Interviewer: The target is a Bacillaceae adenosylcobinamide kinase, possibly just one domain: MNIRERIVVFEGLEAAIRRIPDVAHWKRMFRIWHEWEQQGAGRTVVWIGSDITQGIVPVEKEERLWRDVTGWCYQQLAQLCDRVDRVWCGLAERMK

The starting binder is an antibody Fv: VH: QVQLVESGPGRVKPSQTLSLTCTVSGDSISEDDYEWNWIRQPAGKELEWIGRIFWEVPTTYNPSLKSRVTISVDRSKNEFSLTLNSVTAADTAVYFCGRDDPEGAILYWGQGTLVTVSS VL: AIQMTQSPSTLSASVGDRVTITCRASQDIDDDVAWYQQKPGKAPKLLIYDGDKLESGVPTRFSGSGSGTEFTLTISSLQPDDFASYYCQQYYSGSTFGRGTKVEIK

Predicted structure:
Amino acid sequence: MNIRERIVVFEGLEAAIRRIPDVAHWKRMFRIWHEWEQQGAGRTVVWIGSDITQGIVPVEKEERLWRDVTGWCYQQLAQLCDRVDRVWCGLAERMK
Amino acid sequence: QVQLVESGPGRVKPSQTLSLTCTVSGDSISEDDYEWNWIRQPAGKELEWIGRIFWEVPTTYNPSLKSRVTISVDRSKNEFSLTLNSVTAADTAVYFCGRDDPEGAILYWGQGTLVTVSS
Amino acid sequence: AIQMTQSPSTLSASVGDRVTITCRASQDIDDDVAWYQQKPGKAPKLLIYDGDKLESGVPTRFSGSGSGTEFTLTISSLQPDDFASYYCQQYYSGSTFGRGTKVEIK
């Protein structure tokens, strides 16, 4: 790596979880990046995901799995991260 | 079937660089979810994890070896490699490459290759 | 680094015996533990992952248990093929192997 990154942003977390709907995978992924963040001065990891729990509960097994795994991941990130914001209509609300 | 094969010199002189290659067949190293590991075992001793690499995450190394170790991937050849600098007799071991089943446990192992560090 | 203290280092047993091997982690590692069998001159073979999940094709006489800091591999009825060395591995942060347990014929 020729240039040290200080800020790493993961957008579309819910879409990534849809491709790999596996809690063990994401538990490990979050731990790896958290350790990376802790190992260097001024490093920050940002996870961005949509709130997919709004609306009608899916009847299809795969869609329910996706929703359940995404919810679990968001709970894990909320426990792990120093800061959590909810953004609604362009307004940020700090949850942590 | 996924198969991993280690290759490299059987002997390396002290203070020189050990270089090994793991050739992967039956699957692709590219943007998969799998972690690609190097592990070693001195004769009659315990297994020692050296490090791992996979796509889009930082390569992680055993802290005791971190200053001397580099793991890299060559996607066009479907290979990943180990470089260990400034070797001593303590680096004499059987070296294994391995692929996890996405949870960190190593399911597929190479047969291992003995590397002897001697004058 | 996370240390894995494996015991016993050597265990003498007979065919049919129940064998228990323990690993203790130096910190809470959830269930991020695997167990391996290794025979001389061979690569390790995965038996158990995530503390208690049996790998496909592994005999059901093998089982894993534990979470947090203490983990156990059990062979319910030892078979001739089970005389080997066994290793635990944590993969919570980096990876660390236990020092191994050699299961020998009594």

Where does it sit?

Designer: On a helical stretch around target residues 25 to 39. Binder residues carry H: or L: for heavy or light chain, numbered sequentially along each, and unprefixed residues are the target's. All structures and outcomes here are computed, with no experimental check. Each candidate is compared with the reference, the best design so far.

Interviewer: What would you anticipate for binding from H:E103Q + H:G104A + L:Y91M?

Designer: A predicted decline. In CDR-H3, H:E103 lies against A24, near like-charged D22, and H:G104 grazes R28, which also hydrogen-bonds with the L:Y91 backbone. The candidate has no reliable placement, so the cause is unclear.

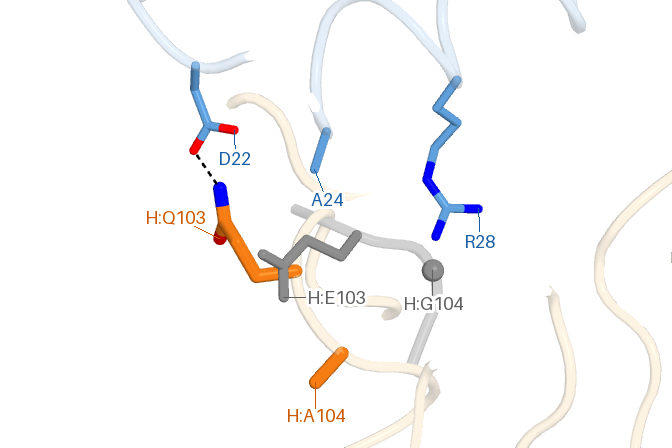
H:E103Q and H:G104A beside D22, A24 and R28, with old side chains gray, new ones orange and target residues blue. Throughout, dashed lines are the polar contacts of just the one model drawn; the text follows the consensus of the predictions, so the two can differ.

Interviewer: Does H:E35D + H:F54L bind more tightly than the reference?

Designer: No, less tightly in the prediction, with an uncertain pose. In the reference, H:E35 of CDR-H1 forms a salt bridge with R28, and H:F54 of CDR-H2 covers M29 and I32. The shorter aspartate may struggle to reach R28.

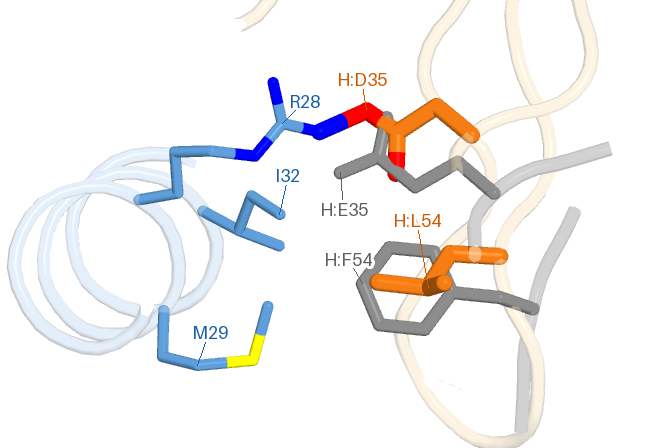
H:E35D and H:F54L with R28, M29 and I32.

Interviewer: Does H:V57D + H:P102A + L:D50W retain less affinity?

Designer: Yes, it is predicted to retain less, and its position is unresolved. H:V57 in CDR-H2 rests on M29 and I32, while the other two have no lasting target contact. A charge plausibly suits that greasy patch poorly.

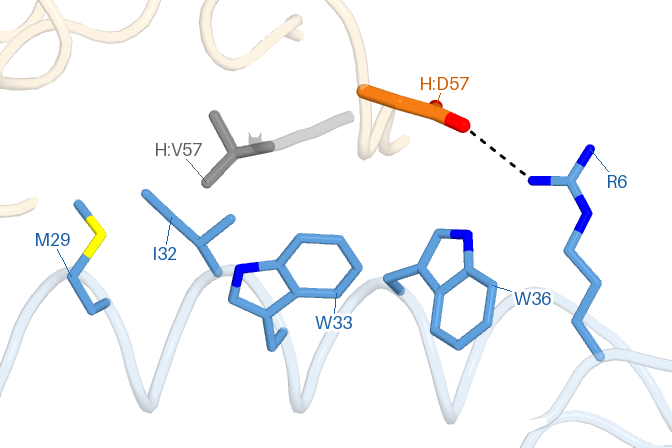
H:V57D with R6, M29, I32, W33 and W36.

Interviewer: What would you expect from L:G94R?

Designer: Essentially no change in predicted binding. This CDR-L3 glycine makes no consistent contact, and arginine only brushes Q39. The starting design remains the reference.

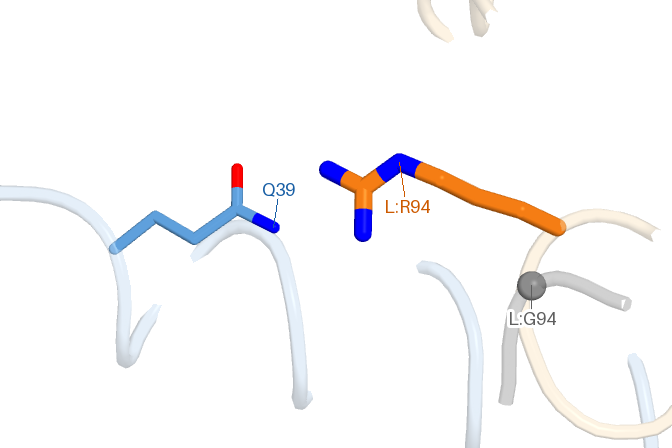
L:G94R with Q39.

Interviewer: Does H:W55Y + H:V57Y bind more tightly?

Designer: Yes, far more tightly by prediction, and it becomes the reference. Neither residue at H:55 steadily engages the target, while H:Y57 lies against M29. The pose shifts: H:E35 gains a salt bridge to R31 as L:D32 loses its own, and H:R52 pairs with target E35. H:R52 also trades like-charged R28 for R31, and H:E103 leaves D22. Better charge pairing may explain the gain, though neither swap can be credited alone.

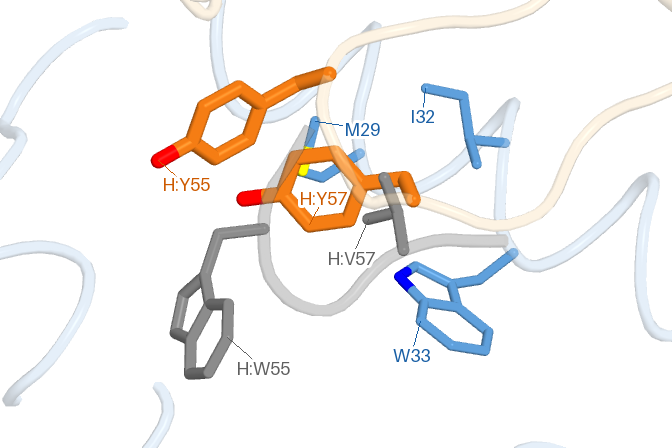
H:W55Y and H:V57Y with M29, I32 and W33.

Interviewer: Does H:R52D + L:Y92L + L:G94R hold less affinity?

Designer: Yes, far less is predicted, and no dependable pose emerges. In the reference, L:Y92 skims R31 and E35, and the L:G94 backbone hydrogen-bonds to E35. Aspartate at H:52 in CDR-H2 could turn the salt bridge with that same glutamate into repulsion.

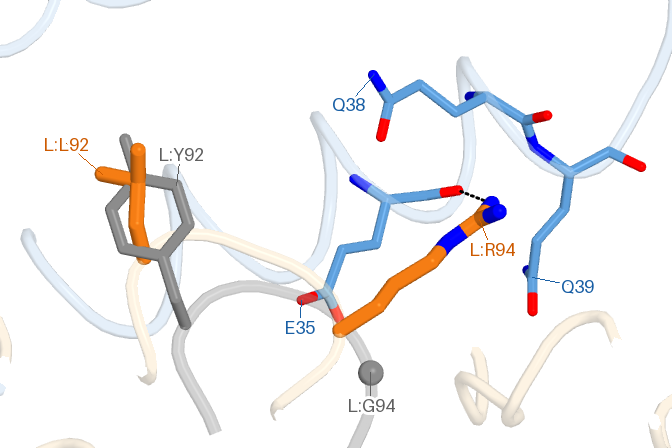
L:Y92L and L:G94R with E35, Q38 and Q39.

Interviewer: What do you anticipate from H:Y34Q + H:Y57W + H:P58Y?

Designer: A large predicted decline. H:34 grazes R28 either way. H:W57 leaves M29 for I3, W33 and W36. H:P58 rests on W33 and W36, whereas tyrosine reaches I32, W36 and Q39 and adds hydrogen bonds. But H:E35 loses its R28 salt bridge and approaches target E35, so the extra bulk may cost good charge pairing.

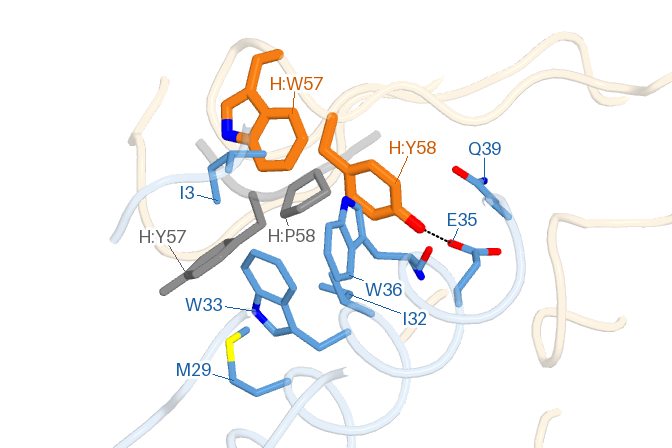
H:Y57W and H:P58Y with I3, M29, I32, W33, E35, W36 and Q39.

Interviewer: Is H:Y34S + H:Y57R a tighter binder?

Designer: No, it is modelled as far weaker and cannot be placed reliably. Serine replaces a ring that just reaches R28, and arginine replaces the ring on M29. As with aspartate, charge at H:57 may be unwelcome.

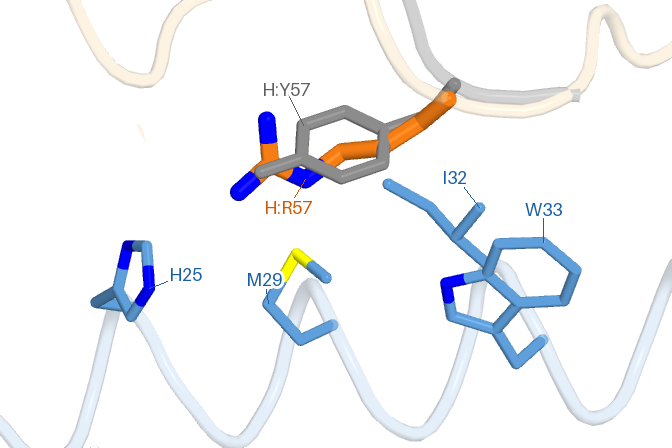
H:Y57R with H25, M29, I32 and W33.

Interviewer: Does L:G94F retain less affinity?

Designer: No, it is predicted to hold more, and becomes the reference. The backbone hydrogen bond to E35 survives, and the ring now lies along E35, Q38 and Q39. Polar side chains have nonpolar stems, which a flat ring can presumably cover.

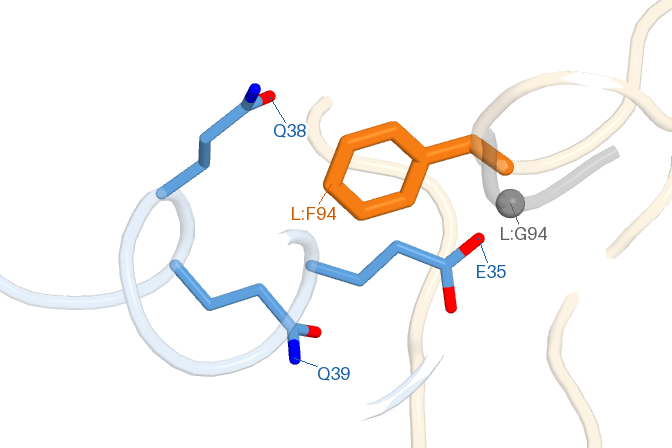
L:G94F with E35, Q38 and Q39.

Interviewer: What would H:F54L + H:E103Y do to binding?

Designer: Essentially nothing, by prediction, so the reference stays. H:F54 touches R28, M29 and I32, but leucine keeps only I32. H:Y103 gives up the glutamate's salt bridge to R31 while lying against K27, R28 and R31, and the L:Y91 backbone gains a hydrogen bond to R31. Gains and losses may cancel.

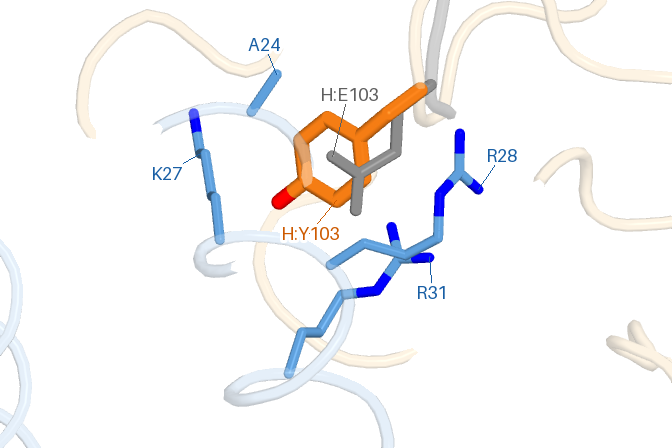
H:E103Y with A24, K27, R28 and R31.

Interviewer: Does H:R52V + H:F54Y + L:F94L bind more tightly?

Designer: No, less tightly in the model. Valine loses the salt bridge to target E35, H:Y54 loses M29, and L:L94 keeps the phenylalanine's partners. Elsewhere, H:Y57 slips off I32 and the H:T59 backbone releases Q39. The missing salt bridge is a plausible cause.

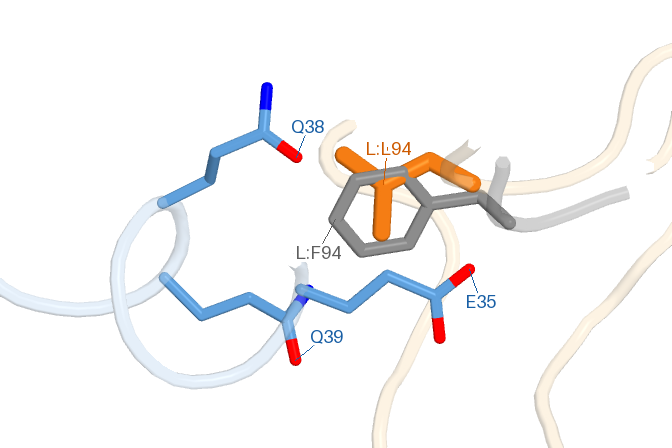
L:F94L with E35, Q38 and Q39.

Interviewer: Does H:F54L + H:P58A keep less affinity?

Designer: Yes, it is expected to keep less. Leucine touches M29 and I32 but not R28, and alanine still meets W33 and W36. The pose shifts, breaking the H:E35 salt bridge to R31 and taking H:Y57 off M29. Proline's rigidity may help hold CDR-H2 in place.

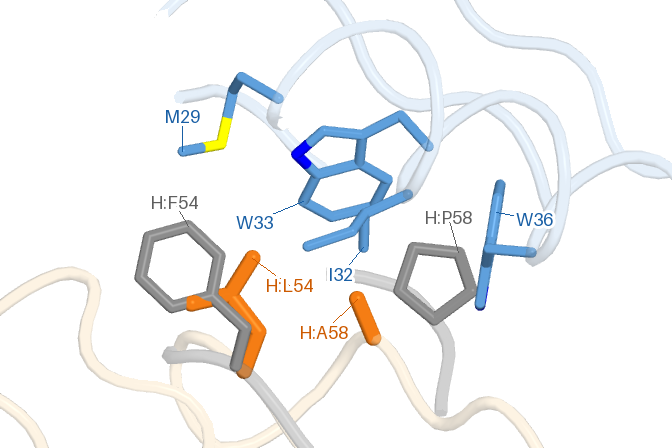
H:F54L and H:P58A with M29, I32, W33 and W36, the old binder laid onto the new pose.

Interviewer: What would you anticipate from H:F54L + H:T60S + L:S93R?

Designer: A predicted improvement, making this the reference. H:L54 keeps only I32, which H:E35 now also touches, and H:S60 preserves threonine's hydrogen bond to target E35. In CDR-L3, L:S93 only skims E35 and Q38, whereas arginine reaches target H34, lying against it and hydrogen-bonding. That may supply the gain, but no swap is isolated.

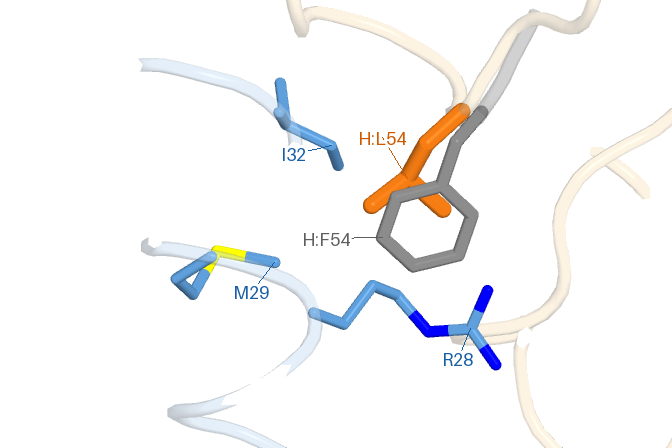
H:F54L with R28, M29 and I32.

Interviewer: Does H:R52Y + H:S60H + L:R93Y bind more tightly?

Designer: No, far less tightly by prediction. H:Y52 merely brushes R28 and I32, and H:H60 moves to I32, W33 and W36, so both abandon target E35. L:Y93 loses H34, while H:L54 and H:Y57 come off I32. The rings apparently cannot replace those polar links.

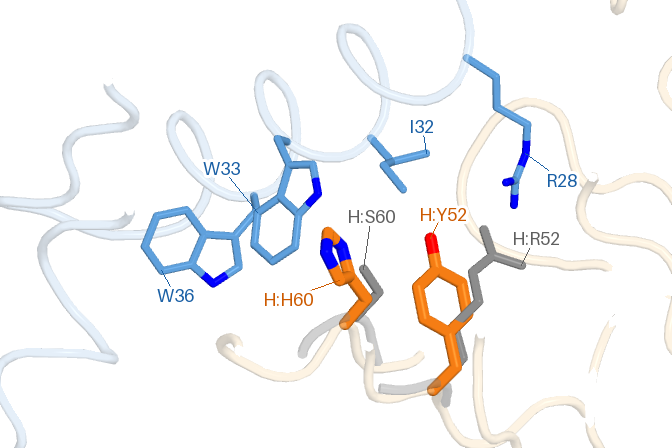
H:R52Y and H:S60H with R28, I32, W33 and W36, the old binder laid onto the new pose.

Interviewer: Does H:Y34F + H:D100Y retain less affinity?

Designer: Yes, less is predicted. H:F34 loses a faint touch on R28. In CDR-H3, H:D100 forms a salt bridge with R28, whereas tyrosine just grazes R31. H:E35 loses its bridge to R28 too, and new ones from H:D33 to R28 and L:D30 to K27 seem not to compensate.

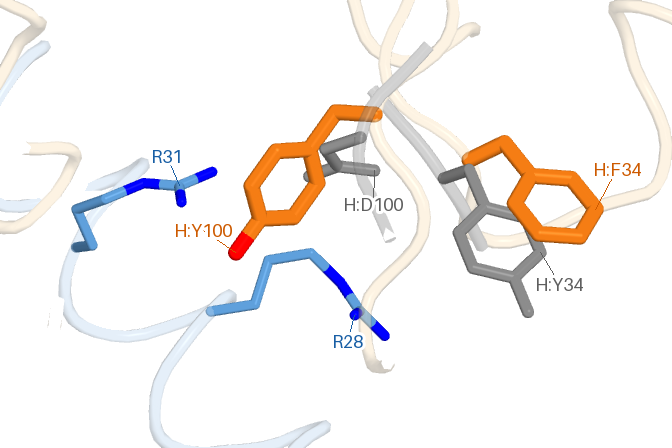
H:Y34F and H:D100Y with R28 and R31.

Interviewer: Which design is best overall?

Designer: The one carrying H:F54L + H:W55Y + H:V57Y + H:T60S + L:S93R + L:G94F, predicted to bind far better than the start, with a confidently modelled interface: VH: QVQLVESGPGRVKPSQTLSLTCTVSGDSISEDDYEWNWIRQPAGKELEWIGRILYEYPTSYNPSLKSRVTISVDRSKNEFSLTLNSVTAADTAVYFCGRDDPEGAILYWGQGTLVTVSS VL: AIQMTQSPSTLSASVGDRVTITCRASQDIDDDVAWYQQKPGKAPKLLIYDGDKLESGVPTRFSGSGSGTEFTLTISSLQPDDFASYYCQQYYRFSTFGRGTKVEIK

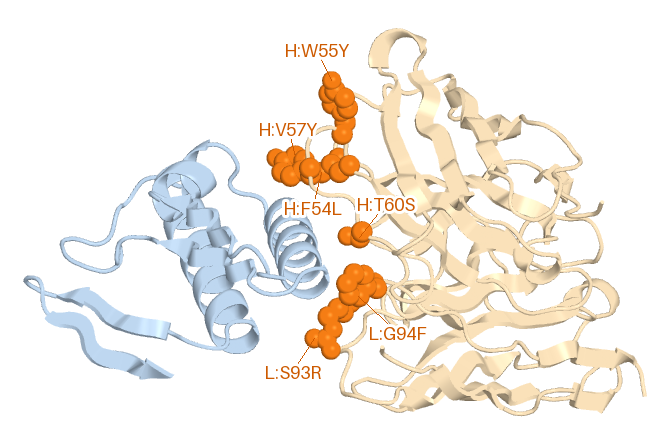
The final complex, target pale blue and binder pale orange, with side chains that differ from the start as orange spheres.

Interviewer: What does this target want from a binder?

Designer: The predictions favor acids facing its basic patch: H:E35 and H:D100 at R28, H:E35 and H:E103 at R31, and H:E103 and L:D32 at K27, although tyrosine appears tolerated at H:103. Target E35 suits arginine at H:52 and a small hydroxyl at H:60.

The nonpolar patch of M29, I32, W33 and W36 favors leucine or phenylalanine at H:54, tyrosine at H:57 and proline at H:58. In the light chain, arginine at L:93 reaches H34, and phenylalanine at L:94, the only gain isolated to one swap, covers E35, Q38 and Q39.

The predictions discourage charge at H:57, extra bulk across H:57 and H:58, replacing H:R52 and weakening the acids around R28, though each warning rests on combined swaps.